Student: The target is a MerR-family DNA-binding transcriptional regulator from Comamonadaceae. Its site mixes leucines and a tryptophan with arginines, glutamines and a stretch of loop backbone. How does a binder cover the oily parts without leaving polar groups short of partners?

The target sequence is: MYIGELARRAGCSPKAVRLYESRGLLGAVARAGSYRVYGQQDLVLVQRIRQALGLGFRLDELHGLQRLDHADSWDALARLLRGRREQVQAQMQHLQGLQTQLAALERELLECRLEPADSRERACETAMA

The starting minibinder, 63 residues long, is: SKAEQFEQELEDNKEYMTDEQAEGIKELIEKLKNGEDVKQTIATLDALFLGAMLAAVEAKNNQ

Predicted starting complex, target first:
């Protein structure tokens, strides 16, 4: 297949495919005359590169894995994945804390009433629009 | 069909993995066939094969 069909099937732009190729992640691409021709293995590789980028990995990290011996590159990838999982877990715990704080504030506002008299030390509203 | 694709891919990439890694992949493919954690198992297999595919690309770039 040519670059347009590859990019369409992989859900990316032709510019992205050329970037991966220029970084050496696709290797030497076959040609039919002057046209680059991509196979099914190129499509799968581009899809997996996109998956890694979607998880927050960088192209330089993937290129670094490529320079390792194949036995070491698997272990390095597993360590990168574990580190990313731990980072995401920490973010989830932080967001859970924020959600708890927001829920408590919302509950307090809905259960409190704004005093019509002169007590304005704490304004609470039981009805919100 | 997805399990069959990974089985073919394992065979195609055996030279870019250790025997221990190949056995680990076989175990993950069996999990997939049994319907265990299907989405996560596929994602794990995709990540492991990315490493093997990049190694294959590097080997070709040096030849």
């Amino acid at each position: 297949m040519y670059i347009g069909e590859l990019a369409r099937r992989a859900g990316c732009s032709p510019k992205a495919v050329r970037l991966y190729e220029s970084r050496g992640l696709l290797g030497a691409v076959a040609r039919a005359g002057s046209y680059r021709v991509y196979g099914q293995q190129d499509l799968v590789l581009v899809q997996r590169i996109r998956q890694a980028l979607g998880l927050g990995f960088r192209l330089d990290e993937l290129h670094g894995l490529q320079r390792l011996d194949h036995a070491d590159s698997w272990d390095a990838l597993a360590r990168l994945l574990r580190g990313r999982r731990e980072q995401v877990q920490a973010q989830m715990q932080h967001l859970q804390g924020l959600q708890t704080q927001l829920a408590a504030l919302e509950r307090e506002l809905l259960e409190c009433r704004l005093e019509p008299a002169d007590s304005r030390e704490r304004a609470c509203e039981t009805a919100m629009a | 069909s997805k399990a069959e694709q990974f089985e073919q891919e394992l065979e195609d990439n055996k030279e870019y993995m250790t025997d221990e890694q190949a056995e680990g992949i076989k175990e993950l493919i069996e999990k997939l066939k049994n319907g265990e954690d299907v989405k996560q198992t596929i994602a794990t297999l995709d990540a492991l094969f990315l490493g093997a595919m990049l190694a294959a690309v590097e080997a070709k770039n040096n030849q």

Tutor: We can compare mutations, bearing in mind that all structures and binding effects here are computed, not measured. At the start, the binder's third helix runs across the site, its second rests against target W74, and its first pairs E9 with target R48. Each trial mutates the parent, meaning the best design so far, and is judged against it.

Student: What does V57->T do in the third helix?

Tutor: Predicted affinity increases greatly, and this variant becomes the parent. Valine rests against target L26. Threonine keeps that contact, adds target L25 and G27, and hydrogen-bonds to the L25 backbone and to target Q66. It has nearly valine's shape, with a hydroxyl replacing a methyl, so it probably satisfies polar neighbours without disturbing the fit.

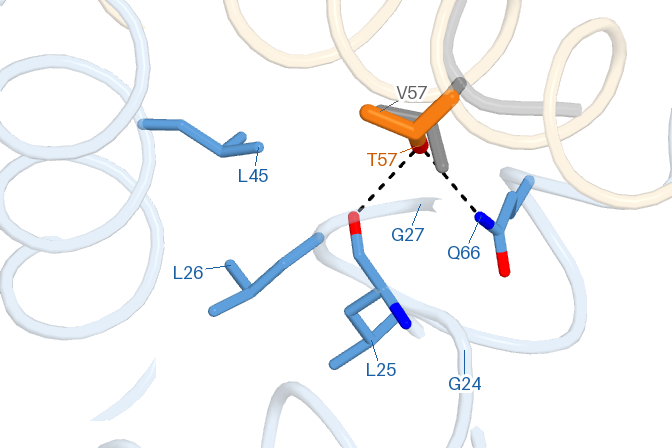
V57->T beside target L25, L26, G27 and Q66, with the old side chain gray, the new one orange and target residues blue. Only one of the repeated predictions is pictured each time, with dashes for its possible hydrogen bonds; the description keeps to bonds found in a majority of the models.

Student: And D46->F, earlier in that helix?

Tutor: It ranks far lower. Aspartate forms a salt bridge with target R48, whereas the phenylalanine variant cannot be placed reliably on the target. Removing the arginine's negative partner is a plausible cause, as is the added bulk.

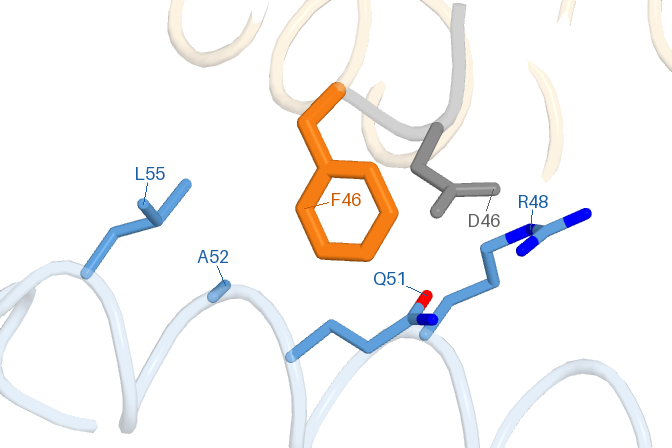
D46->F with target R48, Q51, A52 and L55.

Student: How does D46->Y compare with the parent?

Tutor: It also underperforms badly in silico, with no dependable binding arrangement. Tyrosine's hydroxyl can hydrogen-bond, but it is neutral and sits beyond a large ring, so it seems a poor substitute for the short carboxylate facing target R48. D46 stays.

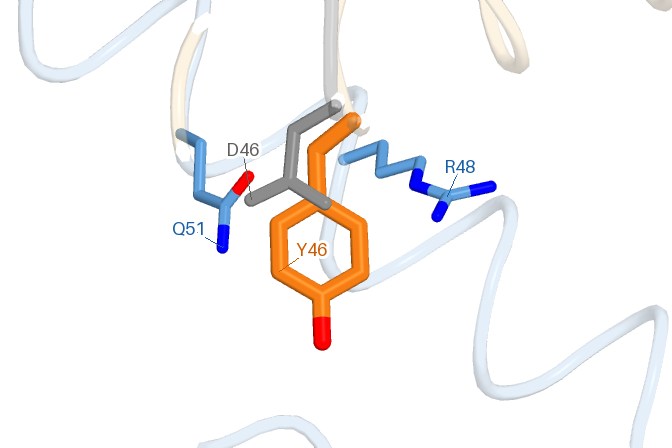
D46->Y laid onto the parent's pose, near target R48 and Q51.

Student: What about N13->Y, in the first helix?

Tutor: That variant is more likely to bind, by the model, and is carried forward. Asparagine has no consistent target contact, while tyrosine just grazes target Q41. A larger side chain may reach across the gap more easily, though so light a touch explains little.

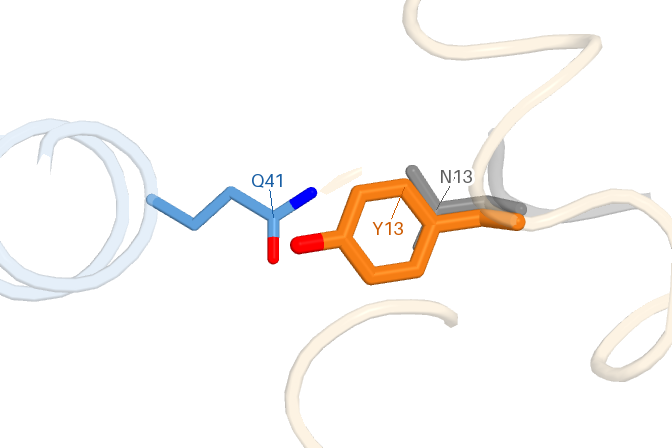
N13->Y near target Q41.

Student: Back in the third helix, what comes of F49->M?

Tutor: The ranking is essentially unchanged, so the parent keeps F49. Both side chains lie against target R48. Arginine has a hydrocarbon stem beneath its charged tip, and either a ring or a flexible nonpolar chain appears to be an adequate neighbour.

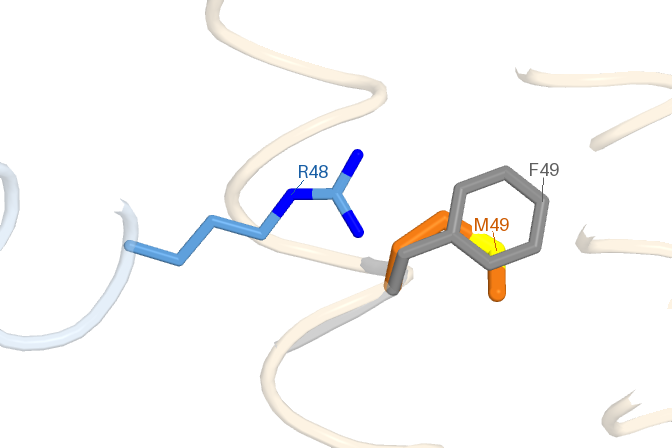
F49->M beside target R48.

Student: T18->N changes the loop between the first two helices. How does it fare?

Tutor: Predicted affinity decreases, and T18 is retained. Threonine sits against target A71, which asparagine only brushes, and binder F49 also loses its contact with target R48. Threonine's methyl group may suit the small, nonpolar alanine better than an amide does.

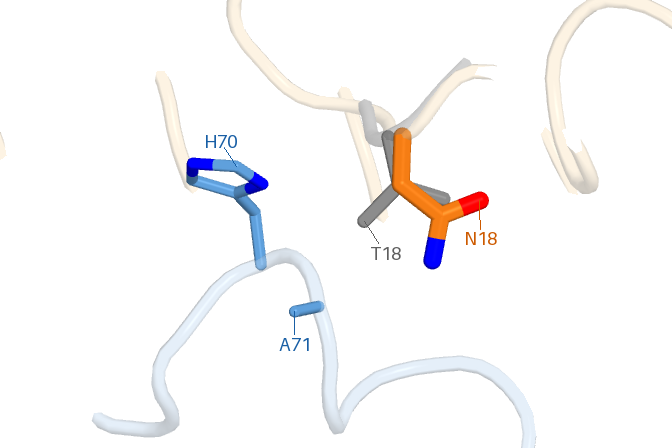
T18->N with target H70 and A71.

Student: What happens with A47->R, in the third helix?

Tutor: By the model, it is much less likely to bind and is dropped. Alanine lightly touches target L77; with arginine, the prediction settles on no trustworthy complex. A long, charged side chain probably fits badly beside that leucine. A faint contact need not mean there is room to spare.

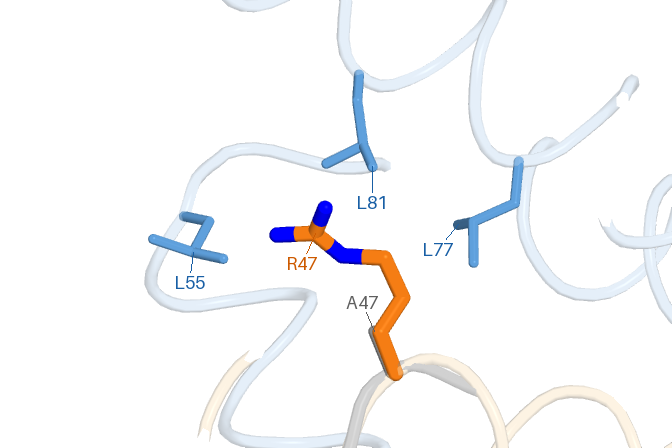
A47->R laid onto the parent's pose, with target L55, L77 and L81.

Student: And Q21->D, in the second helix?

Tutor: This one ranks far lower, so Q21 remains. Glutamine lies against target W74 and hydrogen-bonds to the backbone of target H70. Aspartate keeps the tryptophan contact but loses the bond, and binder F49 no longer meets target R48. Shorter, charged and lacking an amide donor, aspartate presumably cannot serve that backbone in the same way.

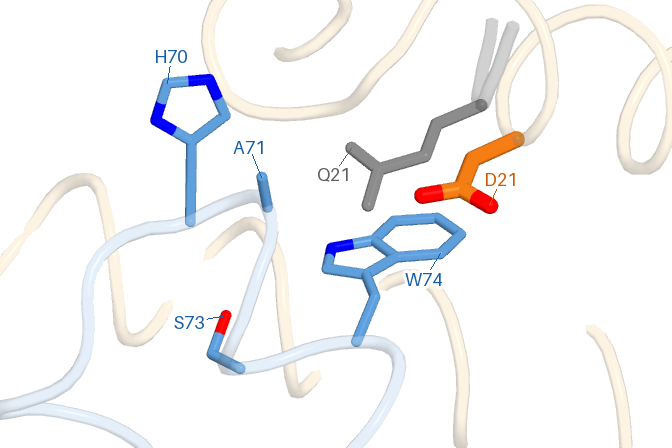
Q21->D among target H70, A71, S73 and W74.

Student: L54->V exchanges one branched hydrocarbon for another in the third helix. What is the result?

Tutor: Predicted affinity decreases sharply, and leucine is kept. It contacts target L25 and Q66, whereas valine meets L65 and Q66. Elsewhere, binder M17 gains contact with target W74, and binder A55 with target H70. However, binder Q21 loses its bond to the H70 backbone, and binder T57 loses both its contact with target G27 and its bond to Q66. The shorter side chain seems to make the binder settle differently, at the expense of those polar interactions.

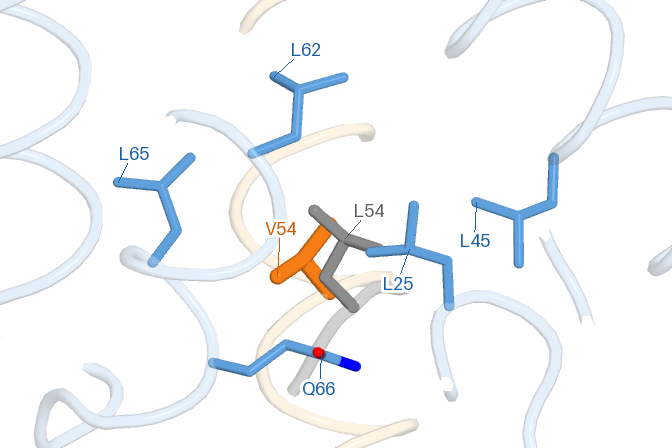
L54->V among target L25, L45, L62, L65 and Q66.

Student: One helical turn along, what does E58->Q do?

Tutor: It performs about as well as the parent in silico and is not adopted. Glutamate and glutamine both rest against target Q66 and R67. They are similar in shape, which suggests that the negative charge matters little here, despite the nearby arginine.

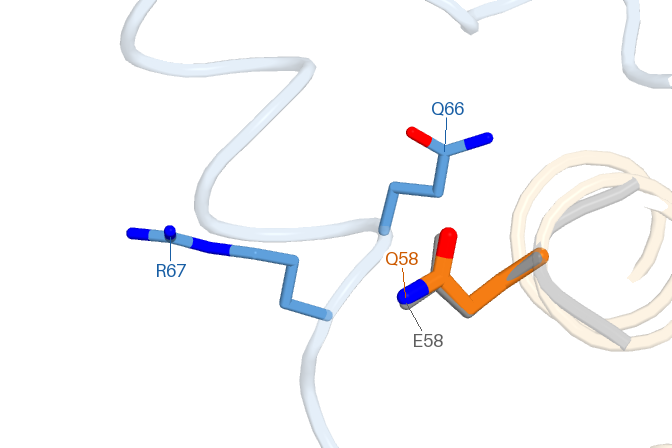
E58->Q beside target Q66 and R67.

Student: And E58->Y?

Tutor: It ranks lower, leaving E58 in place. Tyrosine still meets target Q66 and R67, and the backbone of binder L54 even gains a hydrogen bond to Q66, so the contacts don't explain the decline. Since neutral glutamine is tolerated, ring bulk is a likelier cause than lost charge.

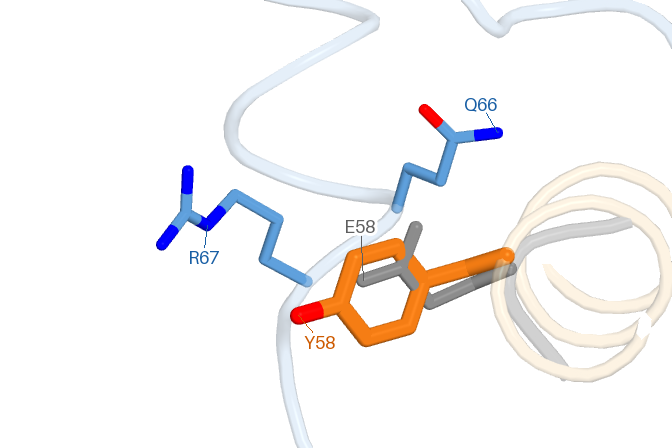
E58->Y beside target Q66 and R67.

Student: How about L50->F, in the middle of that helix?

Tutor: It underperforms severely in silico and is set aside. Leucine lies against target R48, but the phenylalanine variant has no convincing placement. Both are hydrophobic, so the difficulty is probably shape: a broad, rigid ring may not fit where leucine does.

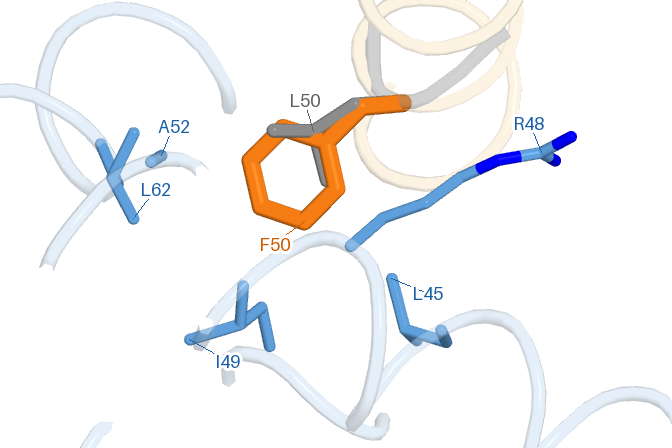
L50->F laid onto the parent's pose, among target L45, R48, I49, A52 and L62.

Student: What follows from M53->E, also in the third helix?

Tutor: The design becomes far less likely to bind, by the model, so M53 stays. Methionine spans target V44, L45 and R48. Glutamate keeps L45 and R48, and adds a salt bridge to the arginine, but loses V44. Stripping water from a carboxylate beside nonpolar residues probably costs more than the bridge returns.

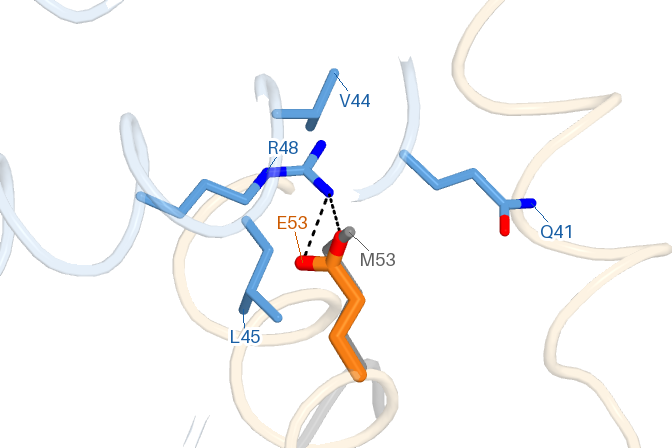
M53->E with target Q41, V44, L45 and R48.

Student: Where does D46->W rank?

Tutor: Far lower than the parent, which keeps its aspartate and the salt bridge to target R48. With tryptophan, the position of the binder is uncertain. Every aromatic tried here removes charge and adds bulk together, so these trials cannot separate the two explanations.

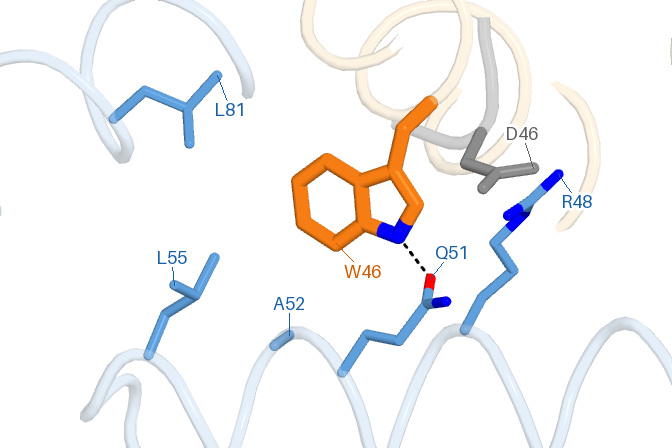
D46->W with target R48, Q51, A52, L55 and L81.

Student: What does K60->M do, near the binder's C terminus?

Tutor: Predicted affinity decreases steeply, and lysine is retained. It only skims G27 and A28 in the target's loop, yet the methionine variant yields no reliable complex. Those slight contacts don't account for so large an effect.

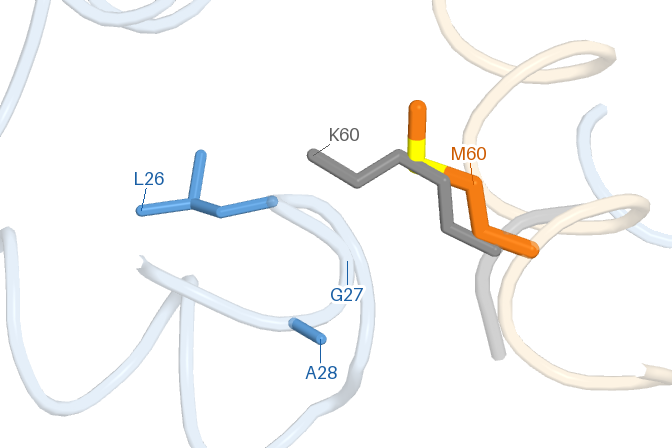
K60->M laid onto the parent's pose, near target L26, G27 and A28.

Student: And G51->V, within the third helix?

Tutor: It outperforms the parent in silico and replaces it. Glycine has only a glancing contact with target L65, while valine lightly reaches L65, S73 and L77. In the binder's loop, Y16 and T18 both gain contact with target H70. Valine may fill a little empty space, and replacing flexible glycine may also steady the helix.

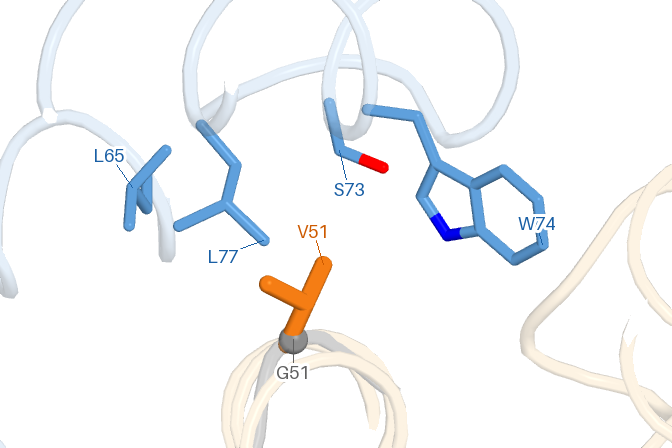
G51->V among target L65, S73, W74 and L77.

Student: How does Y13->H fare in the first helix?

Tutor: It ranks about level, so tyrosine stays. In the current parent, Y13 hydrogen-bonds to target Q41. Histidine merely brushes that glutamine, and binder T18 loses its contact with target H70. Neither interaction therefore looks essential. What tyrosine and histidine share, and the original asparagine lacks, is an aromatic ring, which may be the useful feature.

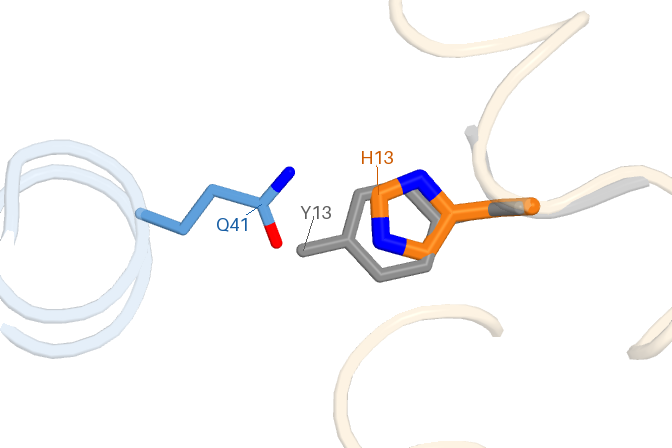
Y13->H near target Q41.

Student: Which design is best overall?

Tutor: The one carrying N13->Y + G51->V + V57->T. It ranks far higher than the start, and its interface is predicted with confidence. Its sequence is: SKAEQFEQELEDYKEYMTDEQAEGIKELIEKLKNGEDVKQTIATLDALFLVAMLAATEAKNNQ

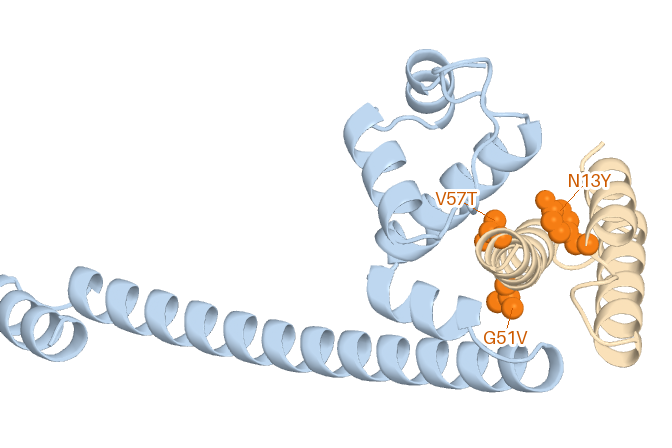
The whole final complex, with the target pale blue, the binder pale orange and the side chains that differ from the start as orange spheres.

Student: So what does this target want from a binder?

Tutor: The predictions favor a closely fitted, nonpolar face on the binder's third helix: L50 against target R48, M53 across V44, L45 and R48, and L54 against L25, L62 and Q66. Valine is preferred to glycine at binder position 51.

Around that face, they favor well-placed polar groups. Binder D46 pairs with target R48, as does the untested E9. Binder T57 offers a small hydroxyl-bearing side chain to the target's L25 backbone and Q66, while binder Q21 reaches the target's H70 backbone beside W74. The model also prefers threonine at binder position 18, lysine at 60, and tyrosine or histidine at 13. It tolerates methionine at 49 and glutamine at 58.

The predictions weigh against aromatic rings at binder positions 46, 50 and 58, arginine at 47, glutamate at 53, and the shorter aspartate at 21 or valine at 54. Charge seems to suit this site only where its surroundings do: next to the same target arginine, a carboxylate is favored at binder position 46 and strongly disfavored at 53.